Scientist: The target is a TPR repeat protein from the Terrabacteria group: MSELAKKENQIQLPYTIAYSDEVKTLSKALEADPNNPELWMKKGLAYKKQMCFREAIEAYSMGLTYDPFNMLLYRHRGHAYVNISRYAEAAADFEMGLRIDPENWDCWYHLGLAYHLMKDFKRAKKVYEGCRKVSYDGDSIIAVTDWYWITCMRMNDPEAAQKMIDLVDPAIETTDYSGGYKDRVMVYKGLDTPEHVLEVAATKDDHMFATYAYGIAVYYETHNEIDKAMNIYHKIVERDELWAGFAEHAAYERLYHWDNK

The starting nanobody, numbered sequentially, is: QVQLVESGGGLVQAGGTLKLSCAASGSILDFPSMAWYRQAPGKQRELVASINFRGRIKYADSVKGRFTISKDNAENTLYLRMNSLKPEDTAVYYCKASELGWFGLEAYWGQGTQVTVSS

The two are predicted to dock like this:
């Protein structure tokens, strides 16, 4: 049983977690200044840090009541919606963010993820093409390349997948910030093996293991190594360190919500 | 912006003890996961120990029973107590803080602190 299956309807209620001093301080500030959208945004971010995503969404929604054209509030609420598997709501928020600021890389990238998690690969592919146009550093390029490749392979479009990874120089400079995505792309390019990247993943905490391993599972699945892929998806969802992470969401959806077609 | 600063490294004899500290500029309660990593010359950075927001602790097999990770919310500090040190524990030790972010996995790293264990 995956942690997401166990926690899908769970709420981090006050009886199981104490809210931070930051949350308490912002609540007090909002008593004095309740129409301040920046304070509502900060409170939502403070909730998110504790993985209190439903409370974060409520705070961001209050901020939007007072500043309905705030791109950052849509972006933050969209993230929290992904964290609780409300992908359609996330997509709507990211689309609003992009209407306000069409250069926002984060909104592009996570809109693509939301559509991908809904199994709407056609829309995800188009969105990731838009994301690539605003990707200017190595970390951004490698991350969008990875998810574009996965999206294309899942919709059985290996030619588009190949074209995207051909644009990426193996010597591309990335930081630890995008950890694992470059390793995965090198496997997609045939420049490293899935086994070697899994060995690297095994040296990492649960948080990084999921990110490294998810792309390798997709590689196996799309190269007809189904049993290997399923084993890895299960290993990802059985970890509980950061159950709301994107690789955990993707593995969970593949295992329990996506059909075999 | 989150900053992590490690301290407590140094030269120690085999069998000795060290305690590493990682001071965080933000509250350590704000991070879903915190960890110690190490990197020996010519090797990959590897996990030593991690602690998540629920208090779940994991150790690398090579350090189980010798090292203890802990955090002190009042001091806003992550600790690694290292007992029974061996020459193979020689490495730069890094503090890591992780949250859910832009790539689905965001991590902040300290500058590292050198631990040298002599025979």
């Amino acid at each position: 049983m995956s942690e997401l299956a166990k926690k899908e309807n769970q709420i981090q209620l006050p009886y199981t977690i104490a809210y931070s001093d930051e949350v308490k301080t912002l609540s007090k500030a909002l008593e004095a200044d309740p129409n301040n959208p920046e304070l509502w945004m900060k409170k939502g971010l403070a909730y998110k840090k504790q993985m209190c995503f439903r409370e974060a969404i409520e705070a961001y929604s209050m901020g939007l009541t007072y500043d309905p054209f705030n791109m950052l509030l849509y972006r933050h609420r969209g993230h929290a919606y992904v964290n609780i598997s409300r992908y359609a709501e996330a997509a709507a928020d990211f689309e609003m963010g992009l209407r306000i600021d069409p250069e926002n890389w984060d909104c592009w990238y996570h809109l693509g993820l939301a559509y991908h998690l809904m199994k709407d690969f056609k829309r995800a592919k188009k969105v990731y093409e838009g994301c690539r146009k605003v990707s200017y550093d190595g970390d951004s390029i490698i991350a969008v390349t990875d998810w574009y490749w996965i999206t294309c392979m899942r919709m059985n479009d290996p030619e588009a997948a190949q074209k995207m990874i051909d644009l990426v120089d193996p010597a591309i400079e990335t930081t630890d910030y995008s950890g694992g995505y470059k390793d995965r792309v090198m496997v997609y390019k045939g420049l490293d093996t899935p086994e070697h990247v899994l060995e690297v993943a095994a040296t990492k905490d649960d948080h990084m293991f999921a990110t490294y391993a998810y792309g390798i599972a997709v590689y196996y699945e799309t190269h007809n190594e189904i049993d290997k892929a399923m084993n890895i998806y299960h290993k990802i969802v059985e970890r509980d360190e950061l159950w709301a992470g994107f690789a955990e969401h993707a593995a969970y959806e593949r295992l329990y919500h996506w059909d075999n077609k | 912006q989150v900053q992590l600063v490690e301290s407590g490294g140094g030269l120690v004899q085999a069998g000795g003890t060290l305690k590493l500290s990682c001071a965080a500029s933000g509250s350590i309660l704000d991070f879903p996961s915190m960890a110690w990593y190490r990197q020996a010359p010519g090797k990959q950075r590897e996990l030593v120990a991690s602690i998540n927001f629920r208090g779940r602790i994991k150790y690398a097999d090579s350090v189980k029973g010798r090292f203890t990770i802990s955090k002190d919310n009042a001091e806003n500090t992550l600790y690694l107590r290292m007992n029974s040190l061996k020459p193979e524990d020689t490495a730069v030790y890094y503090c890591k803080a992780s949250e859910l972010g832009w790539f689905g996995l965001e991590a902040y790293w300290g500058q590292g602190t050198q631990v040298t264990v002599s025979s």

All structures and binding effects here are a model's predictions, not measurements.

Round one is Phe53→Tyr in CDR2, where phenylalanine rests against the target's Met51. What happens?

Colleague: Predicted binding is improved, making this the incumbent. Tyrosine keeps Met51, reaches the target's Ile17 and hydrogen-bonds to its Trp243, so the added hydroxyl probably helps.

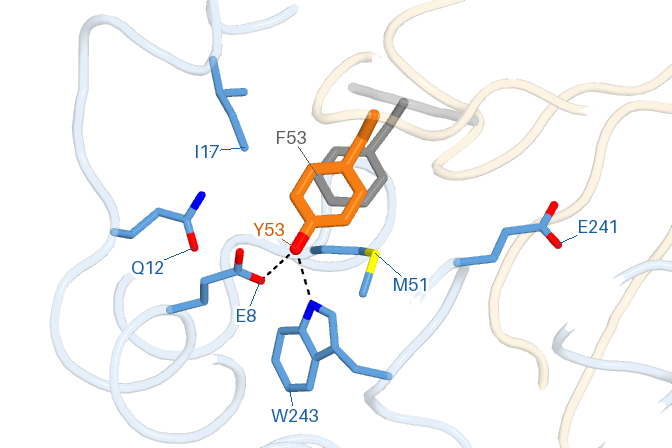
Phe53→Tyr near target Ile17, Met51 and Trp243, with the old side chain gray, the new orange and the target blue. The close-ups each come from a single predicted structure, whose polar contacts are dashed; only those that persist from model to model count as bonds in the text.

Scientist: What about Ser33→Ala + Tyr53→Phe? Ser33, in CDR1, hydrogen-bonds to target Glu241 and touches Leu242, while Tyr53 holds those new contacts.

Colleague: The pair underperforms in silico and is dropped. Alanine only touches Glu241, and phenylalanine only Met51. Losing either hydroxyl could be responsible.

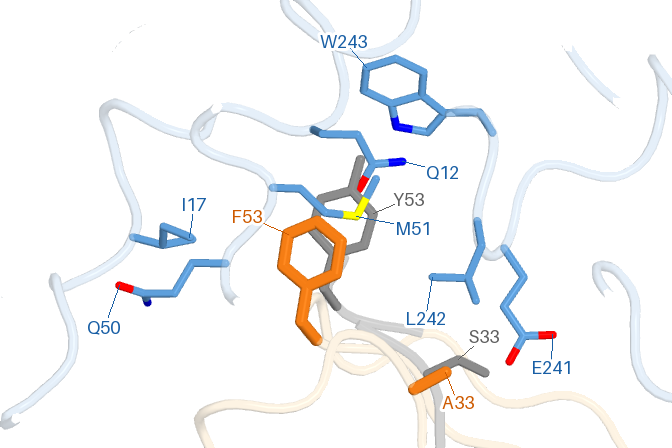
Ser33→Ala + Tyr53→Phe near target Met51, Glu241, Leu242 and Trp243.

Scientist: And Trp102→Phe + Glu106→Lys in CDR3? The old residues lean on target Trp105 and Tyr177, respectively.

Colleague: Predicted binding is essentially unchanged, so the incumbent stays. Both contacts survive, and Phe102 adds target Asp106 and a backbone hydrogen bond to His110. Another aromatic ring and a reversed charge seem tolerable together.

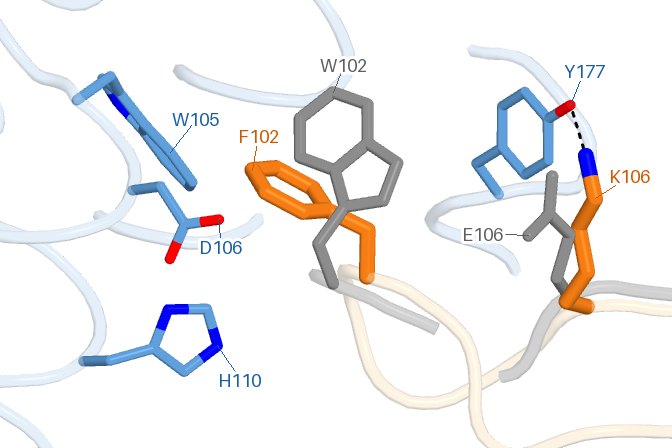
Trp102→Phe + Glu106→Lys near target Trp105, Asp106, His110 and Tyr177.

Scientist: Next is Asp30→Asn + Arg56→Lys. In CDR1, Asp30 touches target Lys49 and sits near Glu22. In CDR2, Arg56 forms a salt bridge with target Asp240.

Colleague: This outperforms the incumbent in silico and replaces it. Asn30 hydrogen-bonds to Glu22, and Lys56 keeps the bridge. Relieving repulsion between two acids is a plausible reason, though neither substitution appears alone.

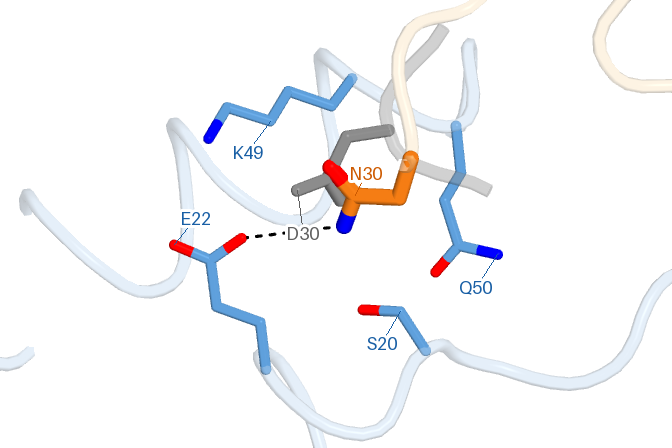
Asp30→Asn near target Glu22 and Lys49.

Scientist: How does Ile28→Leu + Ser33→Leu fare? Ile28, in CDR1, grazes target Glu22, and Ser33 still bonds to Glu241 and touches Leu242.

Colleague: It is predicted to bind better, and both are kept. Leu28 makes no lasting contact, while Leu33 nestles against target Asp205, Glu241 and Leu242. Fuller packing on these loops may outweigh the lost hydrogen bonds at binder positions 30 and 33.

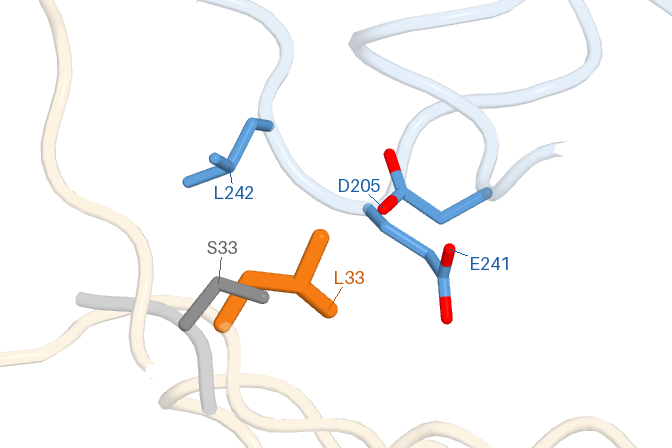
Ser33→Leu near target Asp205, Glu241 and Leu242.

Scientist: Now Tyr53→Phe + Gly101→Arg. Tyr53 touches target Met51 and bonds to Trp243; Gly101, in CDR3, brushes target Phe246.

Colleague: Predicted binding is improved, giving a new incumbent. Phe53 lies against Met51 and Leu242, and Arg101 only skims target Lys48. The binder's Asn52 and Arg54 gain hydrogen bonds to target Glu241 and the Gln10 backbone. Neither substitution can be credited alone, but the hydroxyl's value seems to depend on its surroundings.

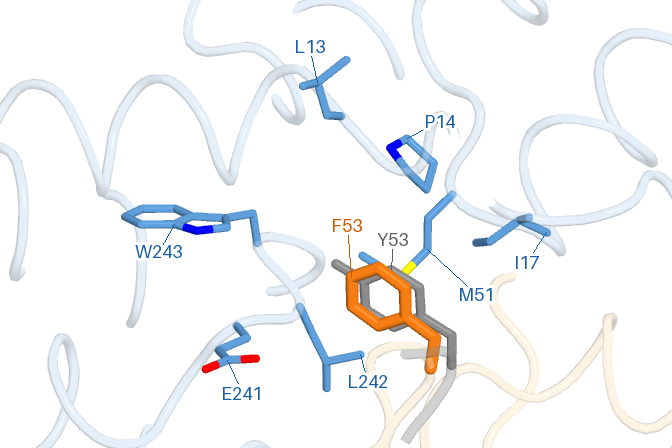
Tyr53→Phe near target Met51, Leu242 and Trp243.

Scientist: What of Leu33→Ile + Glu99→Leu? Leu33 contacts target Asp205 and Leu242, and Glu99, in CDR3, makes a salt bridge with target Lys49.

Colleague: It is predicted to bind far worse and is discarded. No reliable binding arrangement emerges, so contacts cannot explain it. Leucine cannot form the salt bridge, and isoleucine's branching near the backbone might fit poorly.

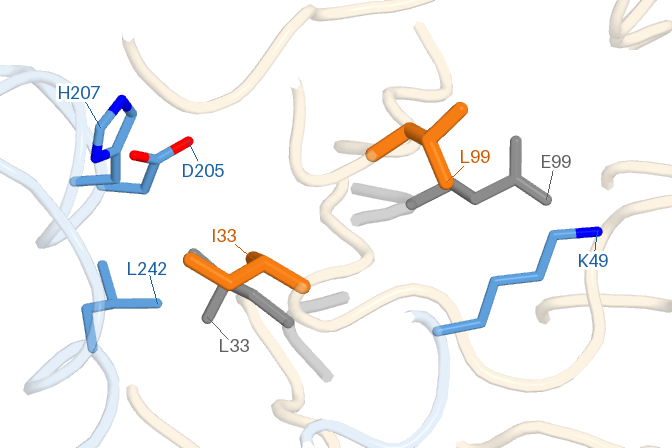
Leu33→Ile + Glu99→Leu near target Lys49, Asp205 and Leu242.

Scientist: Then Leu29→Ser + Leu105→Ile? Leu29, in CDR1, covers target Ala18 and Ser20. Leu105, in CDR3, meets target His207, Leu242 and Ala244.

Colleague: Predicted binding is reduced, and the incumbent holds. Ser29 has no stable partner, and Ile105 loses Ala244. Both probably give up packing that leucine's reach provides.

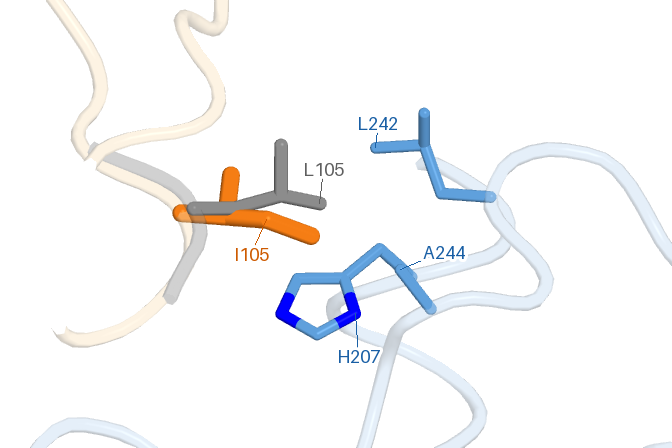
Leu105→Ile near target His207, Leu242 and Ala244.

Scientist: Consider Phe103→Leu + Leu105→Val, both in CDR3. Phe103 rests on target Tyr177, with Leu105 placed as before.

Colleague: That underperforms badly in silico, so neither stays. Leu103 keeps Tyr177 and adds a backbone hydrogen bond, but Val105 misses Ala244, and the bonds from the binder's Asn52 and Arg54 vanish. Smaller side chains may support the interface less well.

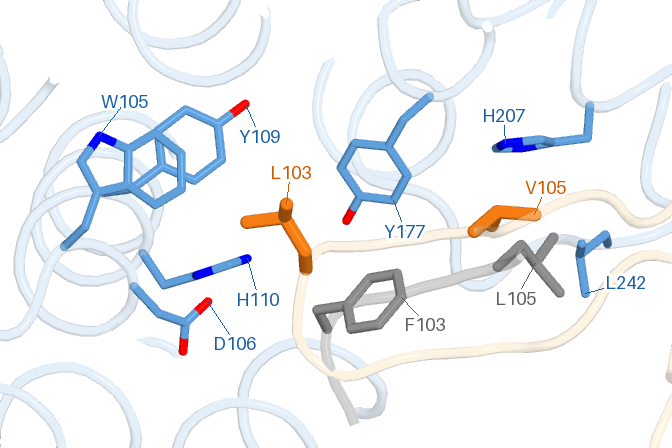
Phe103→Leu + Leu105→Val near target Tyr177, His207 and Leu242.

Scientist: What does Glu99→Arg do by itself, where glutamate pairs with target Lys49?

Colleague: Predicted binding is sharply reduced, and Glu99 remains. Arginine still touches Lys49, but sets one positive charge beside another. Trading attraction for repulsion is the likely cause, consistent with the earlier pair containing Leu99.

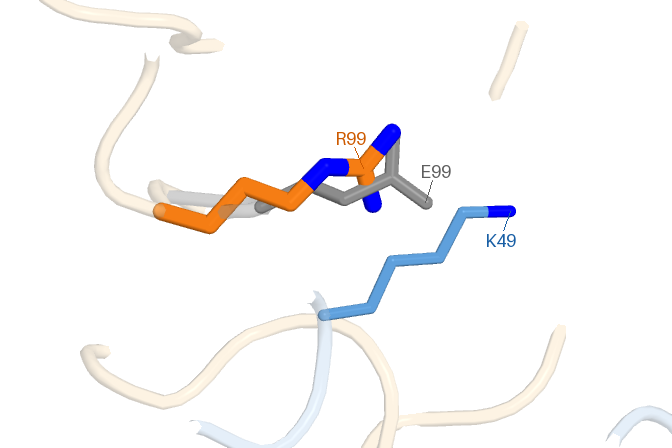
Glu99→Arg near target Lys49.

Scientist: How about Pro32→Phe + Leu33→His in CDR1? Pro32 touches target Met51 and Leu242, and Leu33 spans Asp205 and Leu242.

Colleague: The pair is predicted to bind much worse and is set aside. Phe32 keeps both partners, but His33 loses Leu242. Polar histidine may suit that hydrophobic neighbor poorly, or removing proline may loosen the loop.

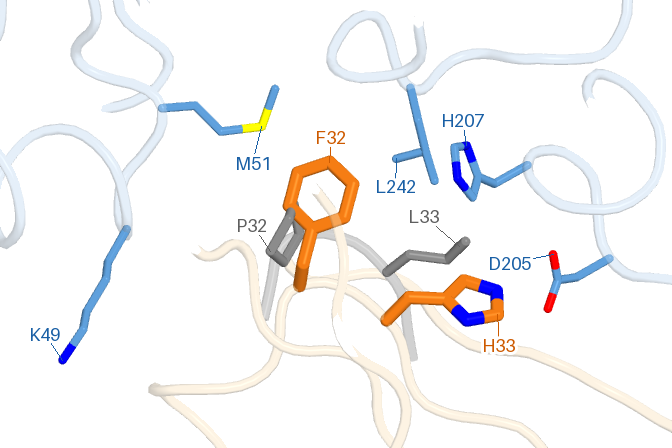
Pro32→Phe + Leu33→His near target Met51, Asp205 and Leu242.

Scientist: And Leu100→Asp + Trp102→Met in CDR3? Leu100 sits against the target's Lys48, Phe53 and Ala244. Trp102 now lies on target Arg75, His76 and Asp106, its backbone bonding to Lys48 and His79.

Colleague: It underperforms heavily in silico, leaving the incumbent in place. Asp100 hardly reaches its neighbors, and Met102 retains only Asp106. A charge probably suits that largely hydrophobic spot poorly, and methionine lacks a ring's broad face.

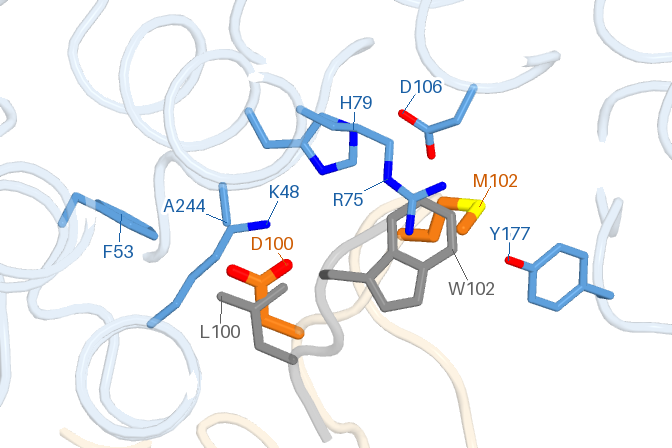
Leu100→Asp + Trp102→Met, with the old binder laid onto the new pose, near target Lys48, Phe53, Arg75 and Asp106.

Scientist: What about Leu29→Ile + Leu100→Tyr? Leu29 has target Ala18 and Ser20, and Leu100 has target Lys48, Phe53 and Ala244.

Colleague: Predicted binding is greatly reduced, so both leucines stay. Ile29 makes only glancing contact. Tyr100 keeps its partners and adds target Met51, yet the binder's Leu105 loses Ala244. The ring may crowd its neighbors, though position 29 could equally be responsible.

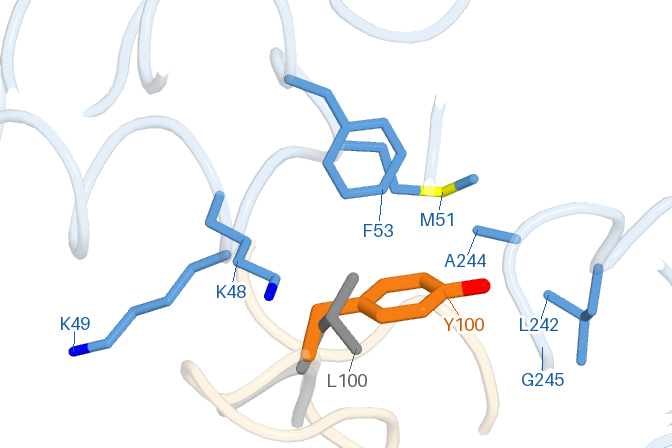
Leu100→Tyr near target Lys48, Met51, Phe53 and Ala244.

Scientist: And Leu29→Phe + Leu33→Phe, where the leucines meet target Ala18 and Ser20, and Asp205 and Leu242, respectively?

Colleague: It is predicted to bind far worse and is not kept. The complex is too uncertain to read contacts from, so excess bulk is only a guess.

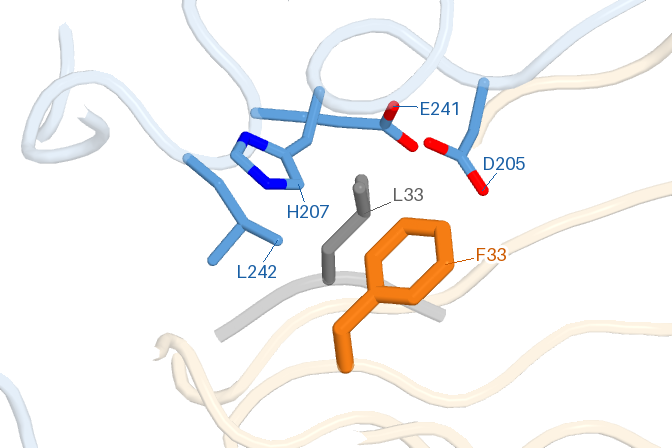
Leu33→Phe near target Asp205 and Leu242.

Scientist: Which design is best overall?

Colleague: The incumbent from round six, carrying Ile28→Leu + Asp30→Asn + Ser33→Leu + Arg56→Lys + Gly101→Arg. It is predicted to bind far better than the start, with a confidently modelled interface: QVQLVESGGGLVQAGGTLKLSCAASGSLLNFPLMAWYRQAPGKQRELVASINFRGKIKYADSVKGRFTISKDNAENTLYLRMNSLKPEDTAVYYCKASELRWFGLEAYWGQGTQVTVSS

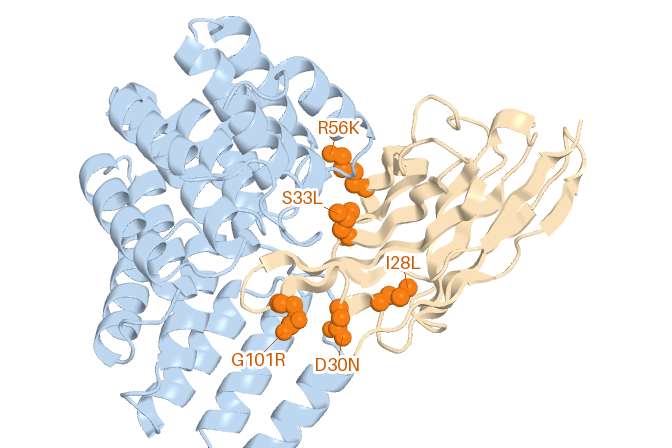
The final complex, with the target pale blue, the binder pale orange and side chains that differ from the start as orange spheres.

Scientist: So what does this target want from a binder?

Colleague: The predictions favor closely fitted hydrophobic side chains. Binder Pro32, Leu33, Phe53 and Leu105 surround target Leu242, while Leu29 covers Ala18 and Ser20, and Leu100 meets the target's Phe53 and Ala244. Aromatic rings appear to suit 102, against the target's helices, and 103, against Tyr177.

For charge, they favor an acid at 99 facing target Lys49 and, less certainly, a neutral residue at 30. Binder Lys56, Lys58 and Lys96 pair with target Glu241, Asp206 and Asp205. Framework Tyr37 and Leu47 hydrogen-bond to target Asp205 and Thr203, though neither is varied.

The clearest thing to avoid is a positive charge at 99. The predictions also disfavor replacing the leucines at 29, 33, 100 and 105 with smaller, polar, aromatic or beta-branched residues, although that evidence comes from paired substitutions.